Student: The target is a bacterial polymerase nucleotidyl transferase domain-containing protein: MVDIIEKHLSEIQQACRRFNVSRLEIFGSALSENFNPTSSDIDLLVEFKPLKQGQHADTYFGLLETMKRLFGRNVDLVMTTAIKNPYFLQEINNKKQVLYAA

The starting binder is a nanobody: DVQLVESGGGLVQPGGSLRLSCAASGDTSSIIAMGWYRQAPGKQRELVATITSSGYPNYADSVKGRFTISRDNAKNTVYLQMNSLRPEDTAVYYCNALGLPGPPGIEDYWGQGTLVTVSS

Backbone model:
Amino acid sequence: MVDIIEKHLSEIQQACRRFNVSRLEIFGSALSENFNPTSSDIDLLVEFKPLKQGQHADTYFGLLETMKRLFGRNVDLVMTTAIKNPYFLQEINNKKQVLYAA
Amino acid sequence: DVQLVESGGGLVQPGGSLRLSCAASGDTSSIIAMGWYRQAPGKQRELVATITSSGYPNYADSVKGRFTISRDNAKNTVYLQMNSLRPEDTAVYYCNALGLPGPPGIEDYWGQGTLVTVSS
């Protein structure tokens, strides 16, 4: 697990509990040899627990803002259901790591 | 329900040092990070440094290598050690705490500010 993630894991899991996340995973450059711990973007894949009607956007953006504030850098927060390309999804699934699972 | 009290500001010559303190009180259980922002006259408030509750720091590029943020969890207090101060560091420094009171919200708590003046 990338060092920046390990250092924030407690706060990441607290945020996941507060934002009704069922699963959070990291993928992309954070798992590559090219990751720059001071400047590289953080790519996260999220699944939420069932949310009340009308809460989806606020919950997504609340989690996104929280992660940006914790890491001090840009975060791409992707919902699994938004991925339409099956080859891209297969690549992500082959190289990702679980950070939180409720 | 969270109060933040800053101290340690003052007047200092260029190249000097100051140490800012921020003590948090009240319902601090939802706080996941604390830090410092600053606002110079006529400018927007900008991030200086943050530190997570587990102790991980982040710094603005303009202060890296000169400022150090640290945390005493037993006292719910964060510190900003400011070294090699420059006139452009002159600003009101505000303590901030990031809280997660419950979905979907985030909450920023702010102190009243402490003035740092760097001048000959």

Where is the site?

Tutor: It is mostly helical, involving target residues between D3 and F19 and between Q55 and G72. Numbering is sequential along each chain, not an antibody scheme. All structures and outcomes here are computed, not measured.

Student: The starting nanobody has no reliable pose, so its contacts are unknown. Do Y56F in CDR2 and P101R in CDR3 make it a weaker binder?

Tutor: Yes, predicted binding is weaker. This mutant also lacks a reliable pose, so no contacts explain why.

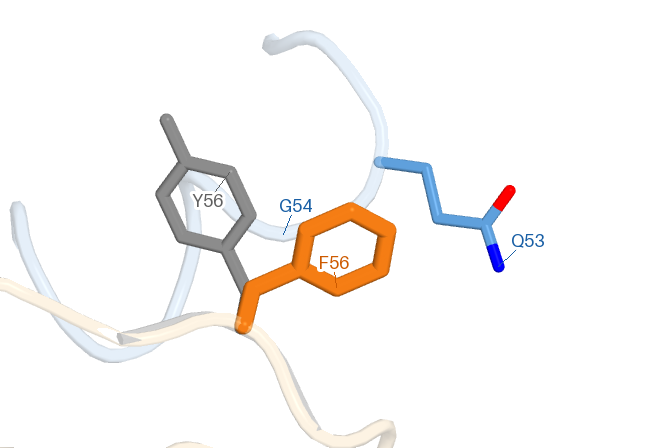
Y56F near target Q53 and G54, with the parent overlaid on the mutant's pose, the old side chain gray, the new orange and the target blue. In every panel, a dashed line is a polar contact in that particular model; only those that persist from model to model count as bonds in the text.

Student: Is binding preserved, improved, or reduced following S29G, T52R and G105S, one in each CDR of the starting design?

Tutor: Reduced, in the prediction. The pose stays uncertain, and no single substitution can be blamed.

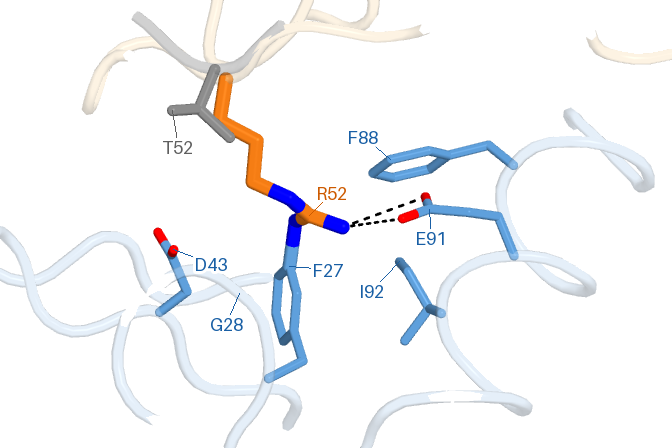
T52R near target F27, D43 and E91, with the parent overlaid on the mutant's pose.

Student: Does N58Q, in CDR2, improve binding, or is it a liability?

Tutor: It improves predicted binding, so this mutant becomes the parent for further substitutions. A pose emerges in which Q58 hydrogen-bonds to the backbone of target L70. Glutamine's extra methylene probably gives the amide the reach it needs.

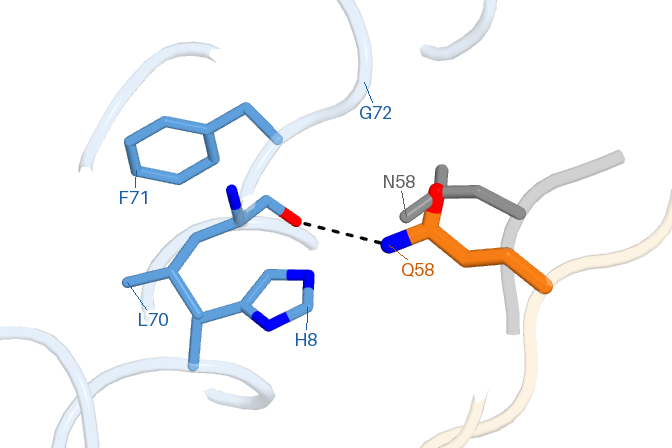
N58Q beside target L70, F71 and G72.

Student: S30 in CDR1 grazes target Q14 and R18. L100 in CDR3 rests against target A15, R18 and F19, with a backbone hydrogen bond to R18. Should I expect S30T with L100F to leave binding intact, or change it?

Tutor: Expect a large change for the worse. The pose becomes unreliable. The ring may fit poorly where leucine sits, though S30T could contribute.

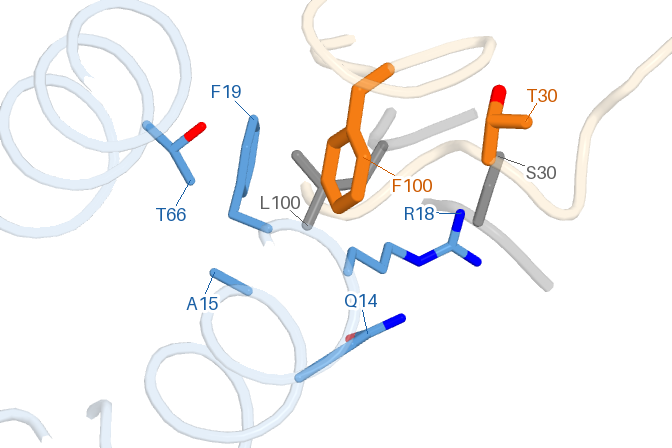
L100F and S30T with target Q14, A15, R18 and F19.

Student: Up, down, or flat: how does L100V alone, at that same patch, affect binding?

Tutor: Down, by prediction, with no dependable pose. Valine is hydrophobic too, but perhaps too short to span the patch.

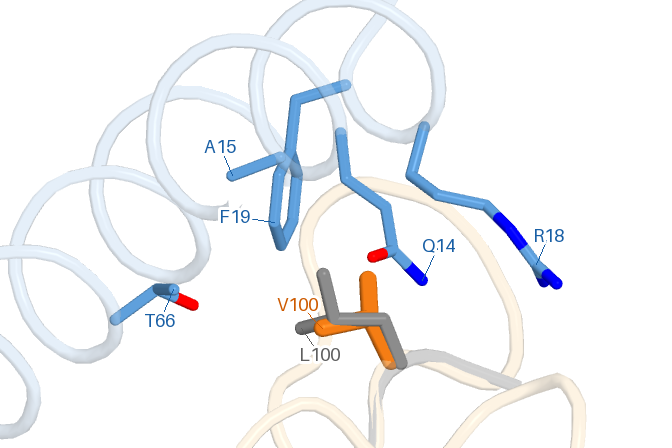
L100V overlaid on the parent's pose, near target A15, R18 and F19.

Student: N96 in CDR3 only brushes target R69. How does N96K affect the thermodynamic favourability of binding?

Tutor: It is predicted to fall sharply, and no clear pose remains. A longer, positive side chain beside arginine plausibly brings crowding and repulsion.

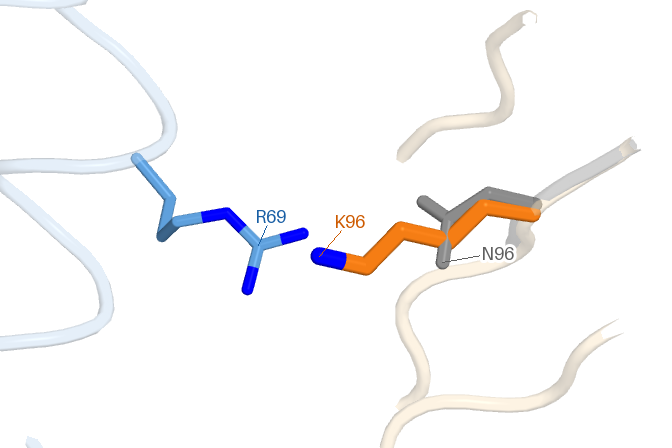
N96K overlaid on the parent's pose, near target R69.

Student: L98 in CDR3 lies against target R69. Does L98F weaken binding?

Tutor: No, predicted binding is stronger, and this becomes the parent. F98 covers target T66 as well as R69, and its flat ring probably suits the arginine. Binder S54 and Q58 gain hydrogen bonds to target S10 and the G72 backbone respectively, while binder I32, T52 and S54 each lose a contact.

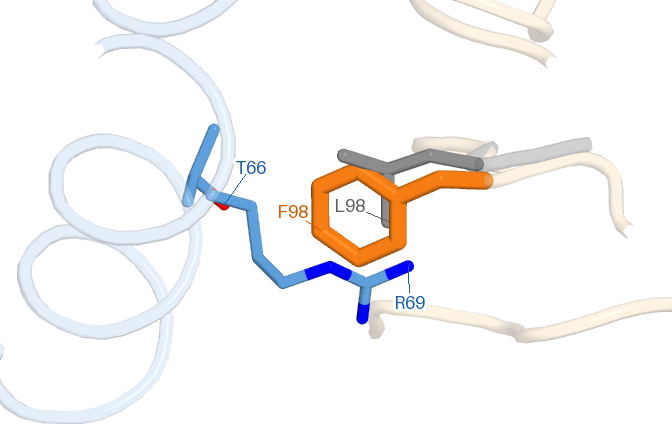
L98F beside target T66 and R69.

Student: In CDR3, G102 skims target R18, and I106 contacts target F19, G62 and E65. Is binding preserved, improved, or reduced following G102V and I106V?

Tutor: Roughly preserved, as modelled, so the parent stays. V102 settles against R18, while V106 loses F19. Binder P104 trades target D58 and T59 for F19, and binder Q58 loses its G72 bond. Gains and losses may cancel.

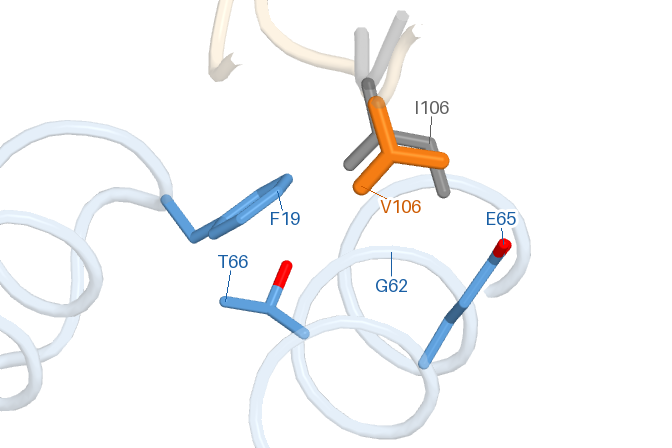
I106V with target F19, G62 and E65.

Student: F98 lies over target T66 and R69. Does F98D improve binding, or is it a liability?

Tutor: It's a severe predicted liability, leaving no trustworthy pose. Aspartate could in principle pair with arginine, but this position seems to need the nonpolar surface of leucine or, better, phenylalanine.

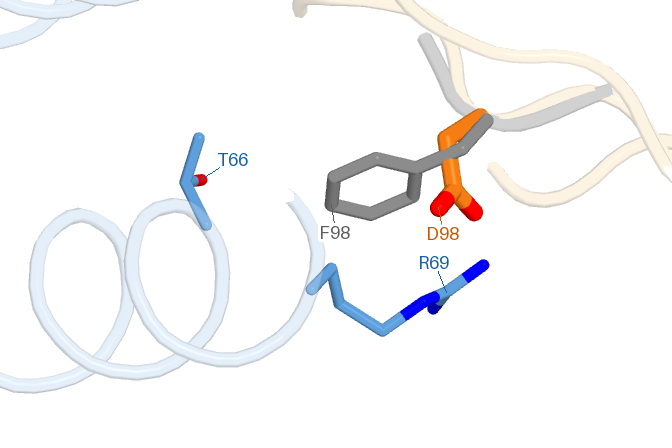
F98D overlaid on the parent's pose, near target T66 and R69.

Student: I32 in CDR1 touches target L70, and binder Q58 bonds to the backbone of target L70 and G72. Should I expect I32L with Q58N to leave binding intact?

Tutor: Expect a change for the worse. L32 meets target E11 and Q14 instead, and N58 has no lasting contact. Binder S53 gains a bond to E11, but P104 and I106 each lose some packing. The shorter amide again seems to lack reach, although I32L may share the blame.

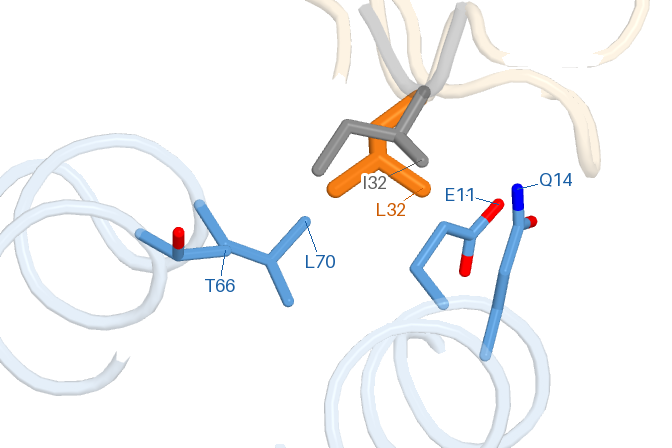
I32L with target E11, Q14 and L70.

Student: Up, down, or flat for I32T with F98T, replacing side chains that meet target L70, T66 and R69?

Tutor: Far down, in the prediction, with no settled pose. Small, polar threonines probably give up too much packing, though their effects can't be separated.

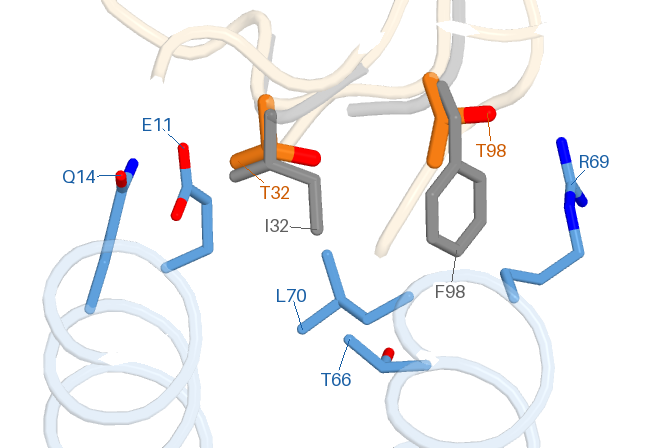
I32T and F98T overlaid on the parent's pose, near target T66, R69 and L70.

Student: S54 in CDR2 hydrogen-bonds to target S10 and E11, and its backbone also bonds to E11. How does S54D affect the favourability of binding?

Tutor: Computed favourability goes down. D54 keeps the S10 and backbone bonds, but its side chain now lies against E11 without bonding, and the two negative charges likely repel. Binder N96 also loses a hydrogen bond to target R69, while binder S53 gains one to E11.

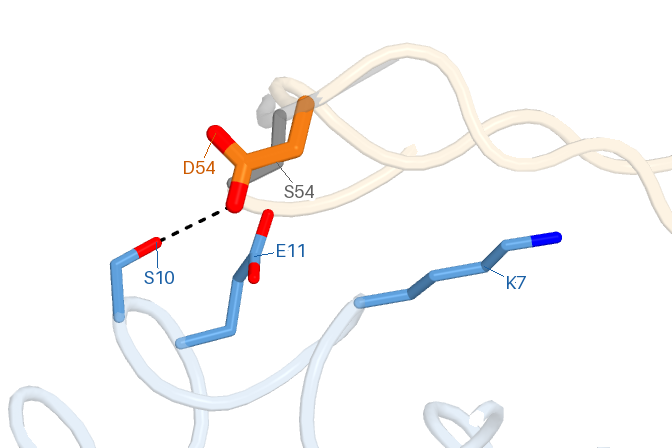
S54D beside target K7, S10 and E11.

Student: Nearby, binder T52 leans on target E11. Does T52S make a weaker binder?

Tutor: No, a stronger one by prediction, and it becomes the parent. S52 only grazes target H8 and E11, so the contacts don't explain the gain.

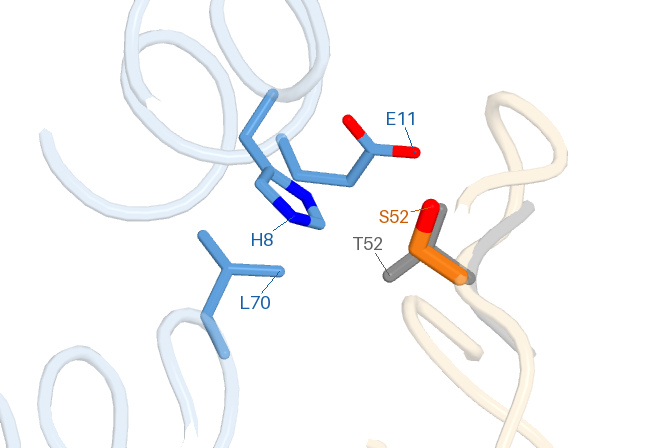
T52S with target H8, E11 and L70.

Student: In CDR3, P101 and G102 brush target R18, while P103 rests against it. Is binding preserved, improved, or reduced following P101L, G102E and P103G?

Tutor: Predicted binding is about preserved, and the parent is unchanged. L101 and E102 make only glancing contact with R18, and G103 has no stable partner. Binder S52 gains a bond to target E11 and binder L100 reaches target Q14, perhaps offsetting the lost proline contact.

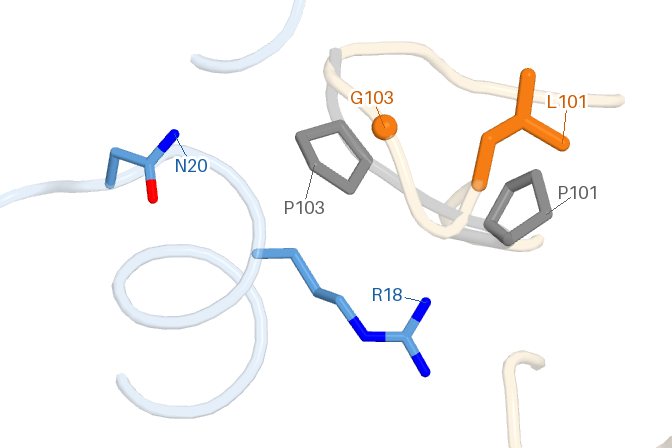
P103G and P101L near target R18 and N20.

Student: Neither A33 in CDR1 nor G99 in CDR3 consistently touches the target. Does A33L with G99S improve binding, or is it a liability?

Tutor: It improves modelled binding, and both substitutions carry forward. L33 reaches target R69, while S99 still has no steady partner and binder Q58 loses its bond to target G72. Leucine's added packing is a plausible cause, but serine could also influence the loop's shape.

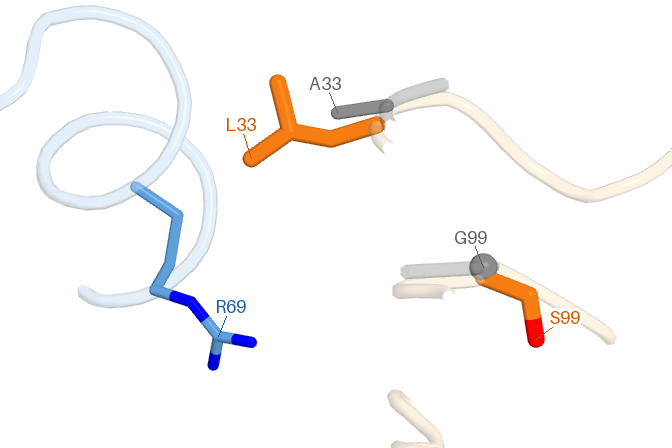
A33L and G99S with target R69.

Student: Binder L100 now nestles among target A15, R18, F19 and T66. Should I expect L100Y to leave binding intact, or change it?

Tutor: Expect it to be much worse. Y100 still meets R18 and F19, but loses A15, T66 and the backbone bond to R18. Binder S53 and P104 also lose contacts, though F98 gains one. Taken with the phenylalanine and valine mutants, this suggests a patch that fits leucine's size and shape.

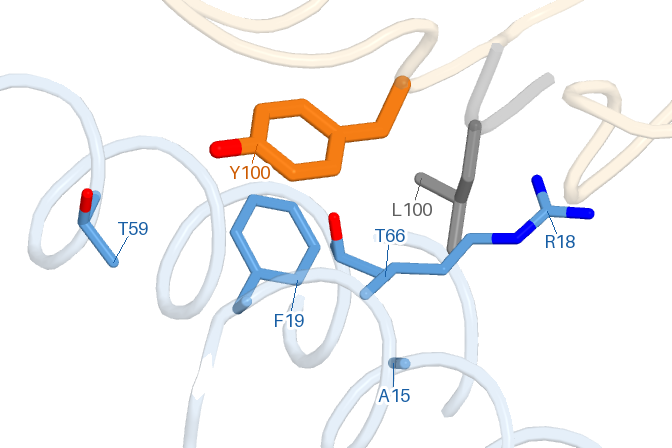
L100Y among target A15, R18, F19 and T66.

Student: In this parent, P101 and G102 still skim target R18, and P103 lies against it. Up, down, or flat for P101L, G102E and P103G here?

Tutor: Up, by prediction, and all three are kept. E102 now packs against R18 and forms a salt bridge with it. L101 grazes R18, and G103 grazes target Q55. Binder L100 gains target Q14, while binder P104 loses target D58. The same trio is neutral without A33L and G99S, so that pair may help position the loop for charge pairing.

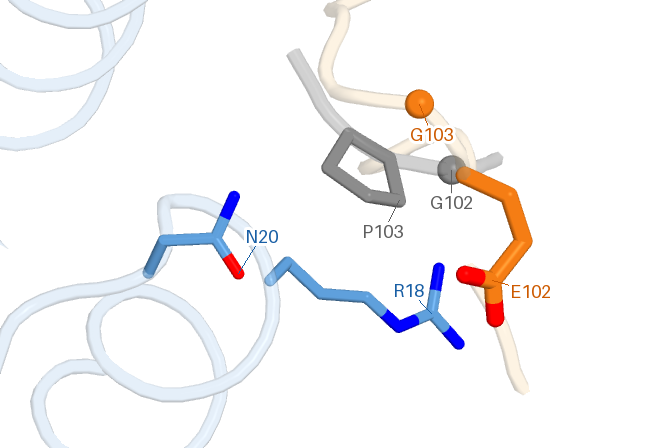
G102E and P103G near target R18 and N20.

Student: Which design is best overall?

Tutor: That mutant, with a confidently modelled interface and far better predicted binding than the start. It carries A33L, T52S, N58Q, L98F, G99S, P101L, G102E and P103G: DVQLVESGGGLVQPGGSLRLSCAASGDTSSIILMGWYRQAPGKQRELVATISSSGYPQYADSVKGRFTISRDNAKNTVYLQMNSLRPEDTAVYYCNAFSLLEGPGIEDYWGQGTLVTVSS

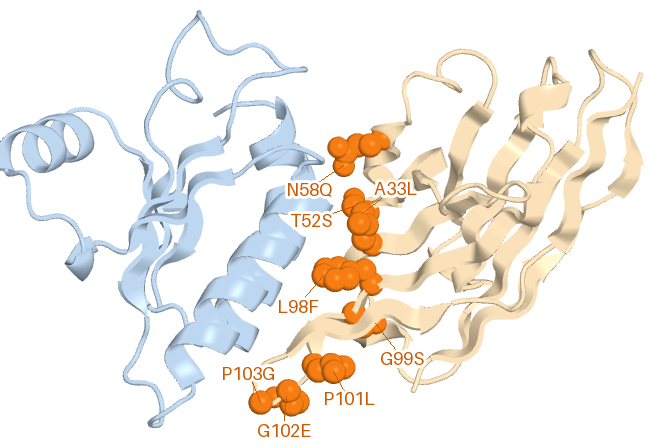
The final complex, with the target pale blue, the binder pale orange and the substituted side chains as orange spheres.

Student: What does this target want from a binder?

Tutor: The predictions favour a fitted hydrophobic centre: leucine at binder position 100 against target A15, R18 and F19, phenylalanine at 98 over target T66 and R69, and aliphatic side chains at 32 and 33 against target L70 and R69. Binder P104 and I106 add packing on target F19.

Around that centre, they favour small hydrogen-bond donors at 53 and 54 for target E11, serine at 52, and glutamine at 58 to reach the target L70 backbone. Acidic binder E102 and D108 pair with target R18 and R69, though neither is tested alone.

They disfavour like charges, as with aspartate at 54 or lysine at 96, along with small polar side chains at 98 and either a ring or a shorter branch at 100.